The target is a bacterial protein containing a DUF559 domain, and the sequence here may be just one domain of it. Its site spans helices and strands, with hydrophobic side chains beside charged ones. The binder is a nanobody.

Target: MVSAEIILWSRLKNKQLKGLKFRRQYSIGNFVVDFYCPEFKLVIELDGMTHDNSENKDIKRQEFIESFGIKCLRFTNNNIYKELDKVLEFILNTLPPRPSATPPCKGGDK

Starting nanobody: DVQLVESGGGLVQPGGSLRLSCAASESIARYPFMAWYRQGPGEQRELVAVINSRGVTFYADSVKGRFTISRDNAKNMVYLLMSNLRPEDTAVYYCNRQGYRPWGQGTQVTVSS

Numbering is sequential along each chain, without an antibody scheme. All structures and binding outcomes here are computed, not measured. Each step substitutes residues of the binder in the running best, initially the starting nanobody.

Does Tyr100 to Phe, in CDR3, improve the fit to the target? No, predicted binding is about unchanged, so Tyr100 stays. The ring still meets the target's Gln62, Cys72 and Arg74, and the lost hydrogen bond to Glu45 appears to matter little.

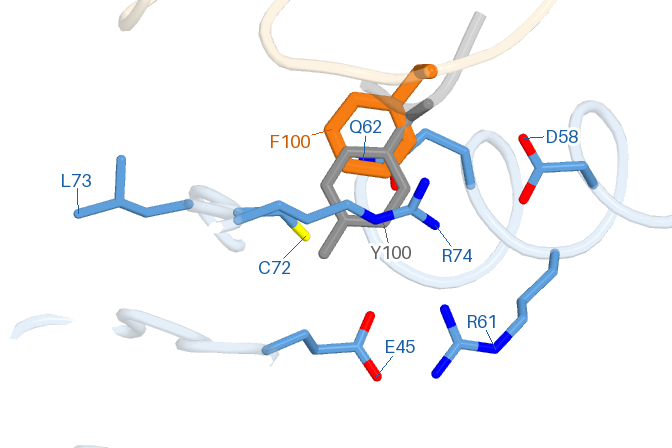
Tyr100 to Phe near target Glu45, Gln62, Cys72 and Arg74, with the old side chain gray, the new one orange and target residues blue. Only one of the repeated predictions is pictured each time, with dashes for its possible hydrogen bonds; the discussion ignores those that don't recur across predictions.

After Tyr59 to Phe, in CDR2, how well does the nanobody bind? Probably about as well as before, and the substitution is left behind. Either ring only grazes the target's Glu83, so the hydroxyl seems to have little to do.

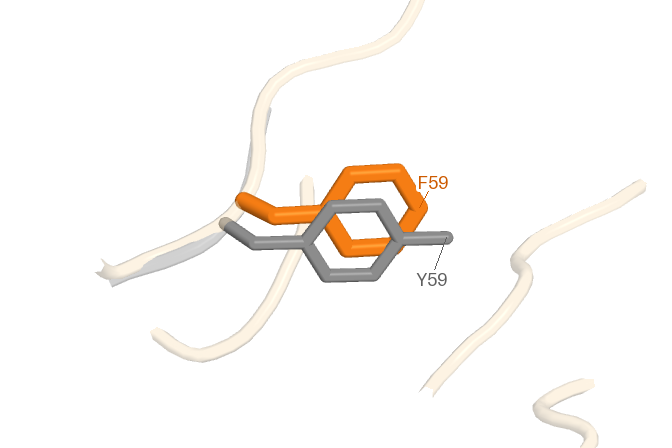
Tyr59 to Phe, with no target residue near enough to draw.

Would Phe33 to Pro in CDR1, with Gln98 to Asp in CDR3, strengthen the grip? No, the predicted grip is far weaker, and both are dropped. Phe33 lies against the target's Leu42, Cys72, Leu73, Phe90 and Thr94, while Gln98 touches Leu73 and hydrogen-bonds to the Arg74 backbone. The variant cannot be placed reliably, and neither substitution can be singled out.

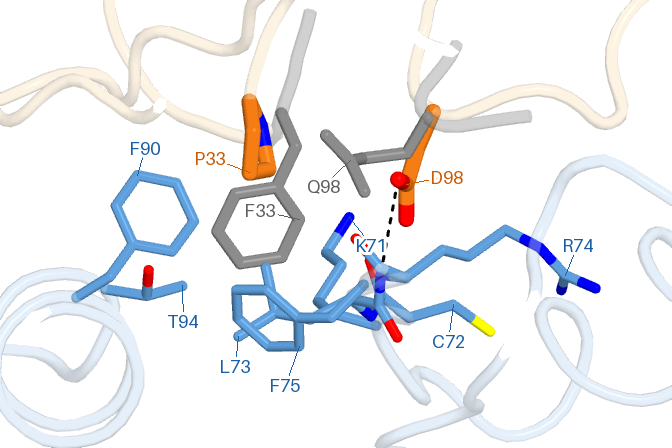
Phe33 to Pro and Gln98 to Asp near target Cys72, Leu73, Arg74 and Phe90.

With Phe58 to Ile in CDR2, would the complex be more or less stable? Much less stable, by prediction, so Phe58 remains. Its ring rests among the target's Phe75, Asn79, Glu83, Lys86, Val87 and Phe90. Isoleucine yields no dependable model of the complex, perhaps because a smaller, branched group cannot cover that surface.

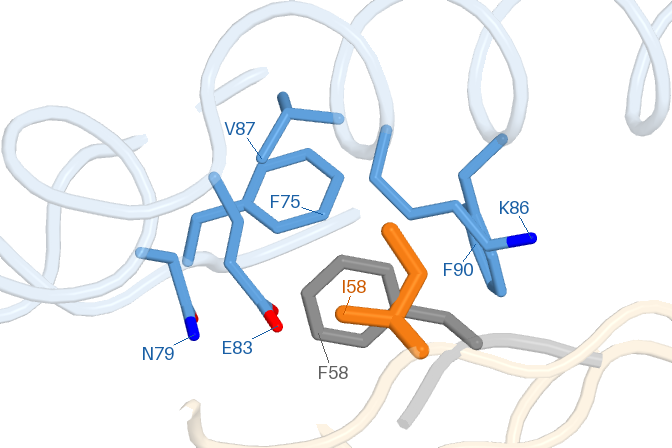
Phe58 to Ile near target Phe75, Val87 and Phe90.

What do Phe33 to Leu and, in CDR3, Arg101 to Ser do to affinity? They lower predicted affinity sharply and are discarded. The pair removes both the ring beside the target's Leu73 and Phe90 and the salt bridge to Glu63. No clear binding arrangement emerges, and this step cannot divide the blame.

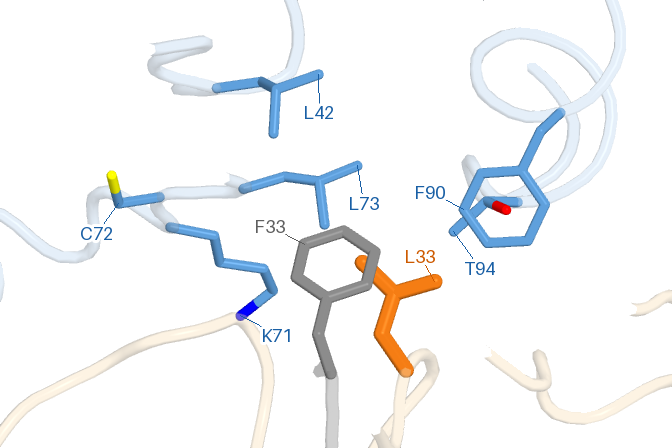
Phe33 to Leu near target Leu42, Leu73 and Phe90.

Might Val50 to Tyr, in CDR2, be expected to alter binding? Yes, poorer binding is expected, so valine stays. Valine touches the target's Phe90, while tyrosine also reaches Leu73 and Phe75 and hydrogen-bonds to the Arg74 backbone. However, the binder's Leu47 and Phe58 both lose Phe75, and Phe58 loses Asn79. The larger ring seems to gain contacts at its neighbours' expense.

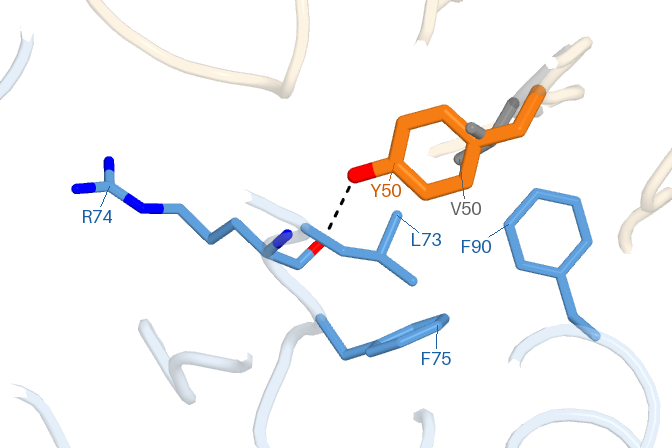
Val50 to Tyr near target Leu73, Arg74, Phe75 and Phe90.

Do Tyr100 to Arg and Arg101 to Tyr together improve complementarity? Yes, predicted binding improves, and this becomes the running best. Position 100 gives up the target's Glu45, Cys72 and Arg74 but now hydrogen-bonds to Gln62. Position 101 trades its Glu63 salt bridge for a ring lying along Glu55, Asp58 and Ile59. The swap may suit this acidic helix better, though the credit belongs to the pair.

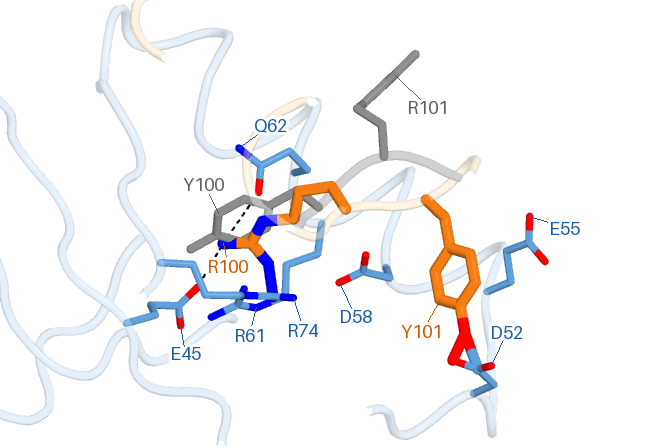
Tyr100 to Arg and Arg101 to Tyr near target Glu55, Asp58, Gln62 and Arg74.

After Phe58 to Trp, how well does the nanobody bind? Probably less well, so phenylalanine is retained. Tryptophan keeps the target's Phe75, Asn79, Lys86 and Phe90 but loses Glu83 and Val87. Taken with isoleucine, this suggests that shape matters here beyond hydrophobicity alone.

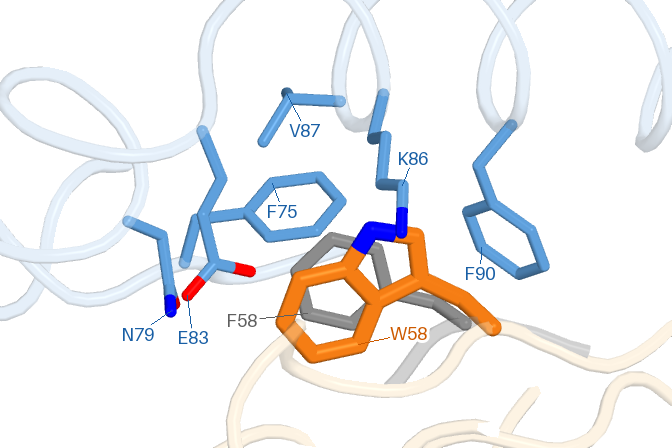
Phe58 to Trp near target Phe75, Glu83, Val87 and Phe90.

Would Val56 to Asn, in CDR2, strengthen the grip? Yes, it strengthens predicted binding and joins the running best. Valine touches the target's Phe90 and Asn93, asparagine only Asn93, and the binder's Arg100 stops resting against Gln62. A polar group may suit this spot, but the contacts do not explain the gain.

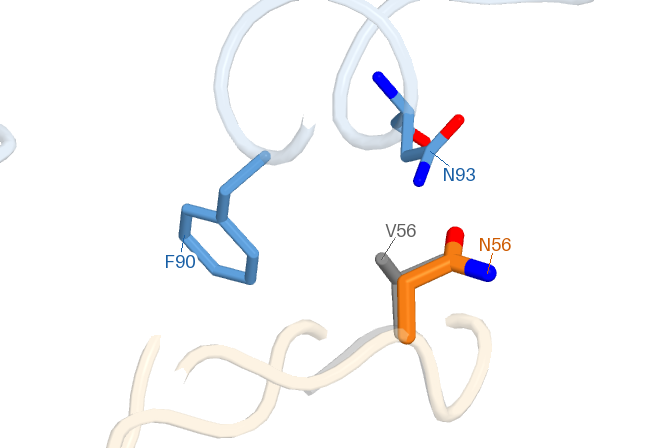
Val56 to Asn near target Phe90 and Asn93.

With Phe33 to His, would the complex be more or less stable? Far less stable in the prediction, so Phe33 is kept. The variant finds no convincing position on the target. Histidine's smaller, polar ring is probably a poor substitute against the target's Leu42, Leu73 and Phe90.

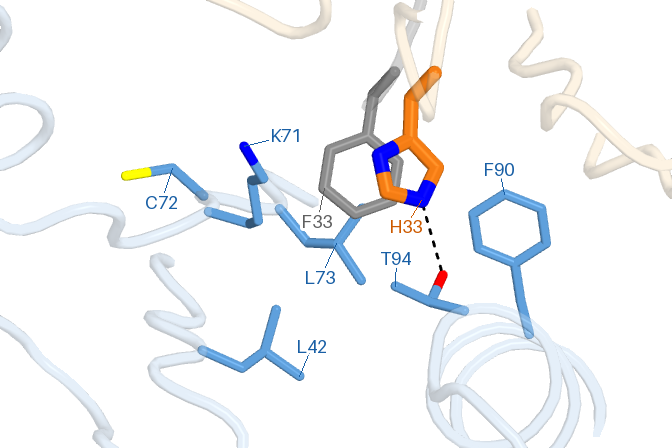
Phe33 to His near target Leu42, Leu73 and Phe90.

What does Gln98 to Ile do to affinity? It leaves predicted affinity about the same and is not adopted. Isoleucine still touches the target's Arg74 but loses Leu73 and the hydrogen bond to the Arg74 backbone, which therefore looks dispensable.

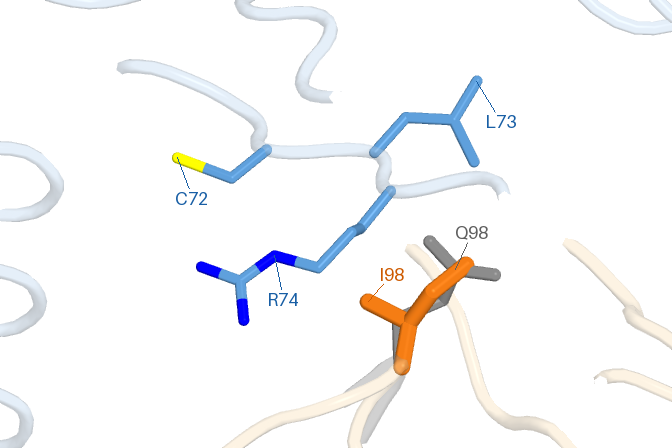
Gln98 to Ile near target Cys72, Leu73 and Arg74.

Might Ile51 to Thr with Phe58 to Tyr, both in CDR2, be expected to alter binding? Yes, much poorer binding is expected, and neither is kept. Position 51 loses its faint contact with the target's Phe90. Tyr58 hydrogen-bonds to Asn79 and Glu83 and keeps Lys86, Val87 and Phe90, but loses Phe75. That trade may be costly, or threonine may disturb the binder's fold; this step cannot tell.

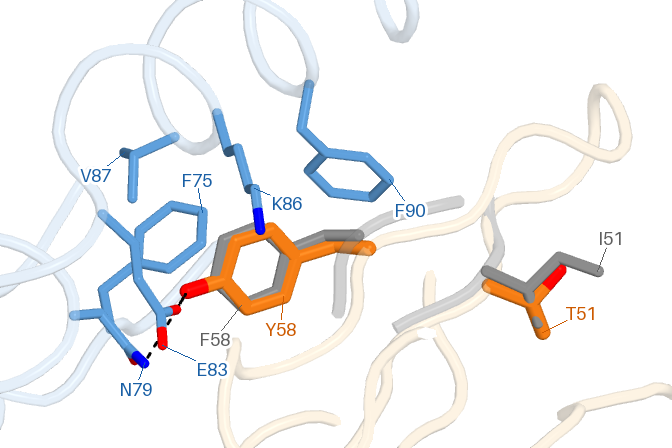
Phe58 to Tyr and Ile51 to Thr near target Phe75, Asn79, Glu83 and Phe90.

Do Phe33 to Tyr and Tyr101 to Arg improve the fit? No, predicted binding worsens greatly, and both are set aside. One adds a hydroxyl by the target's Leu73 and Phe90, and the other removes the ring along Glu55, Asp58 and Ile59. With no trustworthy complex to inspect, either could be responsible.

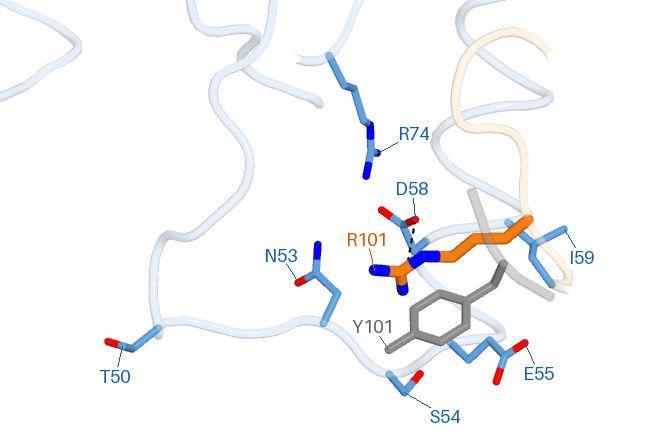
Tyr101 to Arg near target Glu55, Asp58 and Ile59.

After Asn52 to Thr, in CDR2, how well does the nanobody bind? Probably far less well, so Asn52 stays. Asparagine touches the target's Phe90 and hydrogen-bonds to Thr94, whereas the shorter threonine merely brushes Thr94. The binder's Phe33 also loses Phe90, and its Arg54 loses a hydrogen bond to the Leu95 backbone, suggesting that Asn52 helps seat its neighbours.

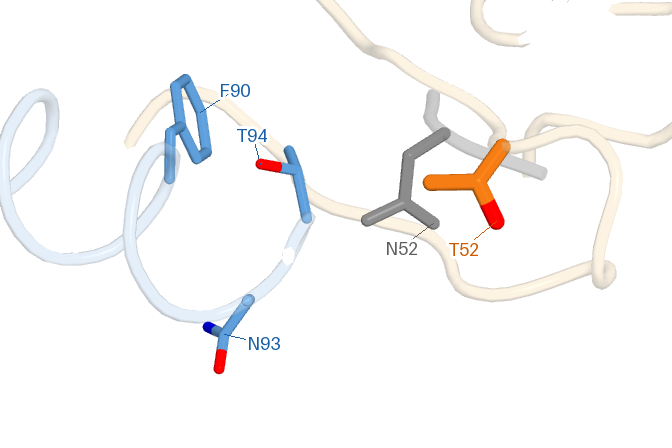
Asn52 to Thr near target Phe90, Asn93 and Thr94.

Would Phe33 to Leu on its own strengthen the grip? No, it greatly weakens the predicted grip and is dropped. The complex again cannot be modelled with confidence, so this substitution is harmful even without Ser101. Leucine is hydrophobic but presumably lacks the broad, flat face needed between the target's Leu42, Leu73 and Phe90.

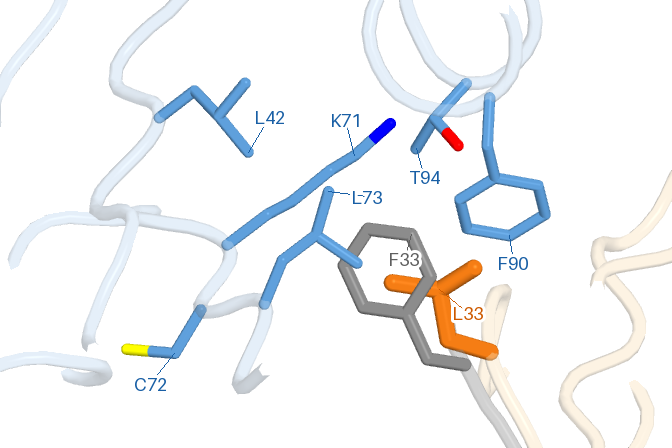
Phe33 to Leu near target Leu42, Cys72, Leu73 and Phe90.

With Gly99 to Arg in CDR3, would the complex be more or less stable? More stable, as computed, and Arg99 enters the running best. Glycine offers only a backbone hydrogen bond to the target's Arg74. Arginine gives that up, lies along Gln62 and forms a salt bridge with Glu66. Its length and positive charge plausibly suit this acidic helix.

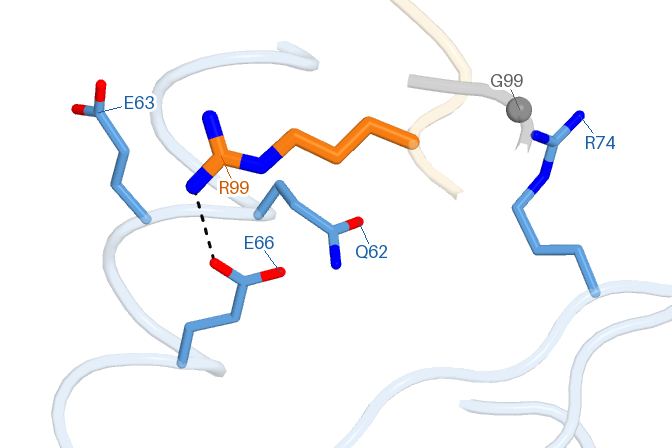
Gly99 to Arg near target Gln62, Glu63, Glu66 and Arg74.

What does Thr57 to Lys, in CDR2, do to affinity? Predicted affinity hardly moves, and Thr57 remains. Both residues only skim the target's Phe90, and the added charge finds no partner on the target.

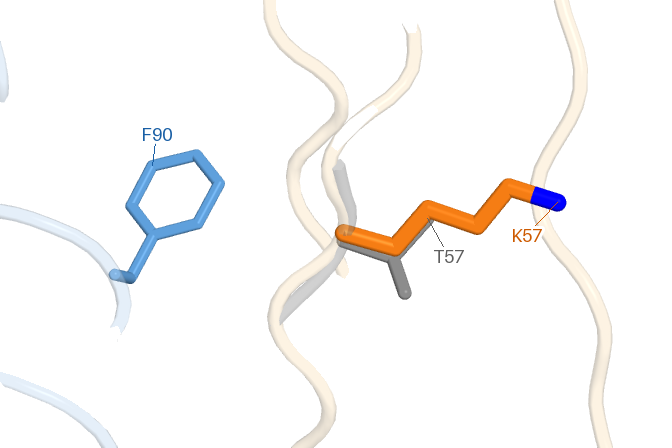
Thr57 to Lys near target Phe90.

Might Gln98 to Arg be expected to alter binding? Yes, far poorer binding is expected, so glutamine stays. Gln98 sits against the target's Arg74 and hydrogen-bonds to its backbone, while the variant has no reliable placement. Since isoleucine is tolerated, the likelier trouble is extra length or positive charge beside Arg74, rather than the missing bond.

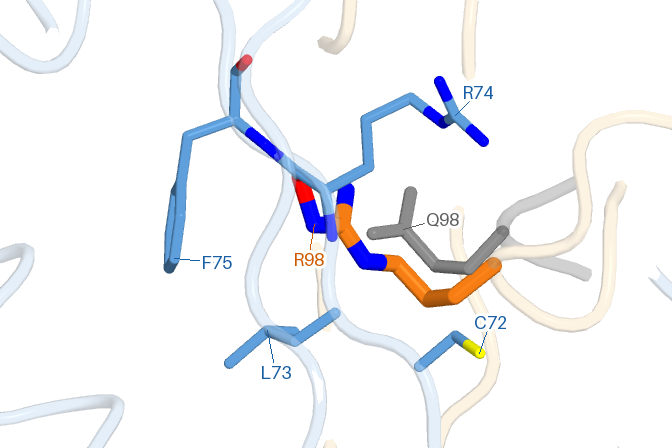
Gln98 to Arg near target Leu73, Arg74 and Phe75.

Do Phe33 to Trp and Arg100 to Tyr improve complementarity? No, predicted binding is far worse, and neither is carried forward. Tryptophan may crowd the patch around the target's Leu73 and Phe90, while tyrosine removes the salt bridge that Arg100 by now makes with Asp58. No credible complex results, and the effects cannot be separated.

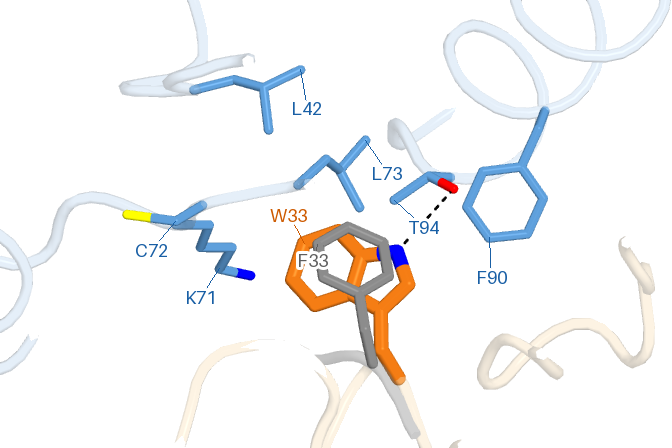
Phe33 to Trp near target Leu42, Leu73 and Phe90.

The best design overall carries Val56 to Asn, Gly99 to Arg, Tyr100 to Arg and Arg101 to Tyr. It is predicted to bind far better than the start, with a confidently modelled interface.

Final nanobody: DVQLVESGGGLVQPGGSLRLSCAASESIARYPFMAWYRQGPGEQRELVAVINSRGNTFYADSVKGRFTISRDNAKNMVYLLMSNLRPEDTAVYYCNRQRRYPWGQGTQVTVSS

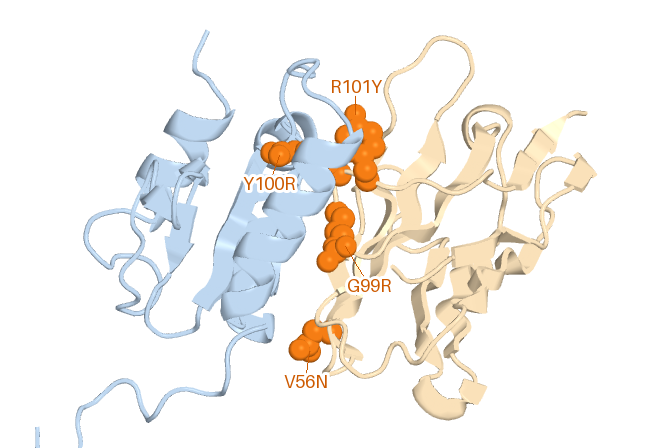
The final complex, with the target pale blue, the binder pale orange and side chains that differ from the start as orange spheres.

The predictions favor a binder with two phenylalanines on the target's hydrophobic surface: Phe33 against Leu42, Leu73 and Phe90, and Phe58 against Phe75, Val87 and Phe90. Around them, the binder does best with a small Val50, with Asn52 hydrogen-bonded to the target's Thr94, and with Asn56 beside its Asn93. On the target's acidic helix, the favored arrangement is the binder's Arg97 and Arg99 reaching Glu66, Arg100 pairing with Asp58, and Tyr101 lying along Glu55, Asp58 and Ile59. Binder position 98 accepts uncharged glutamine or isoleucine, while 57 and 59 are indifferent to the changes tried. The predictions argue against replacing either phenylalanine, putting a bulky ring at 50, shortening 52 to threonine, or placing arginine at 98 beside the target's Arg74.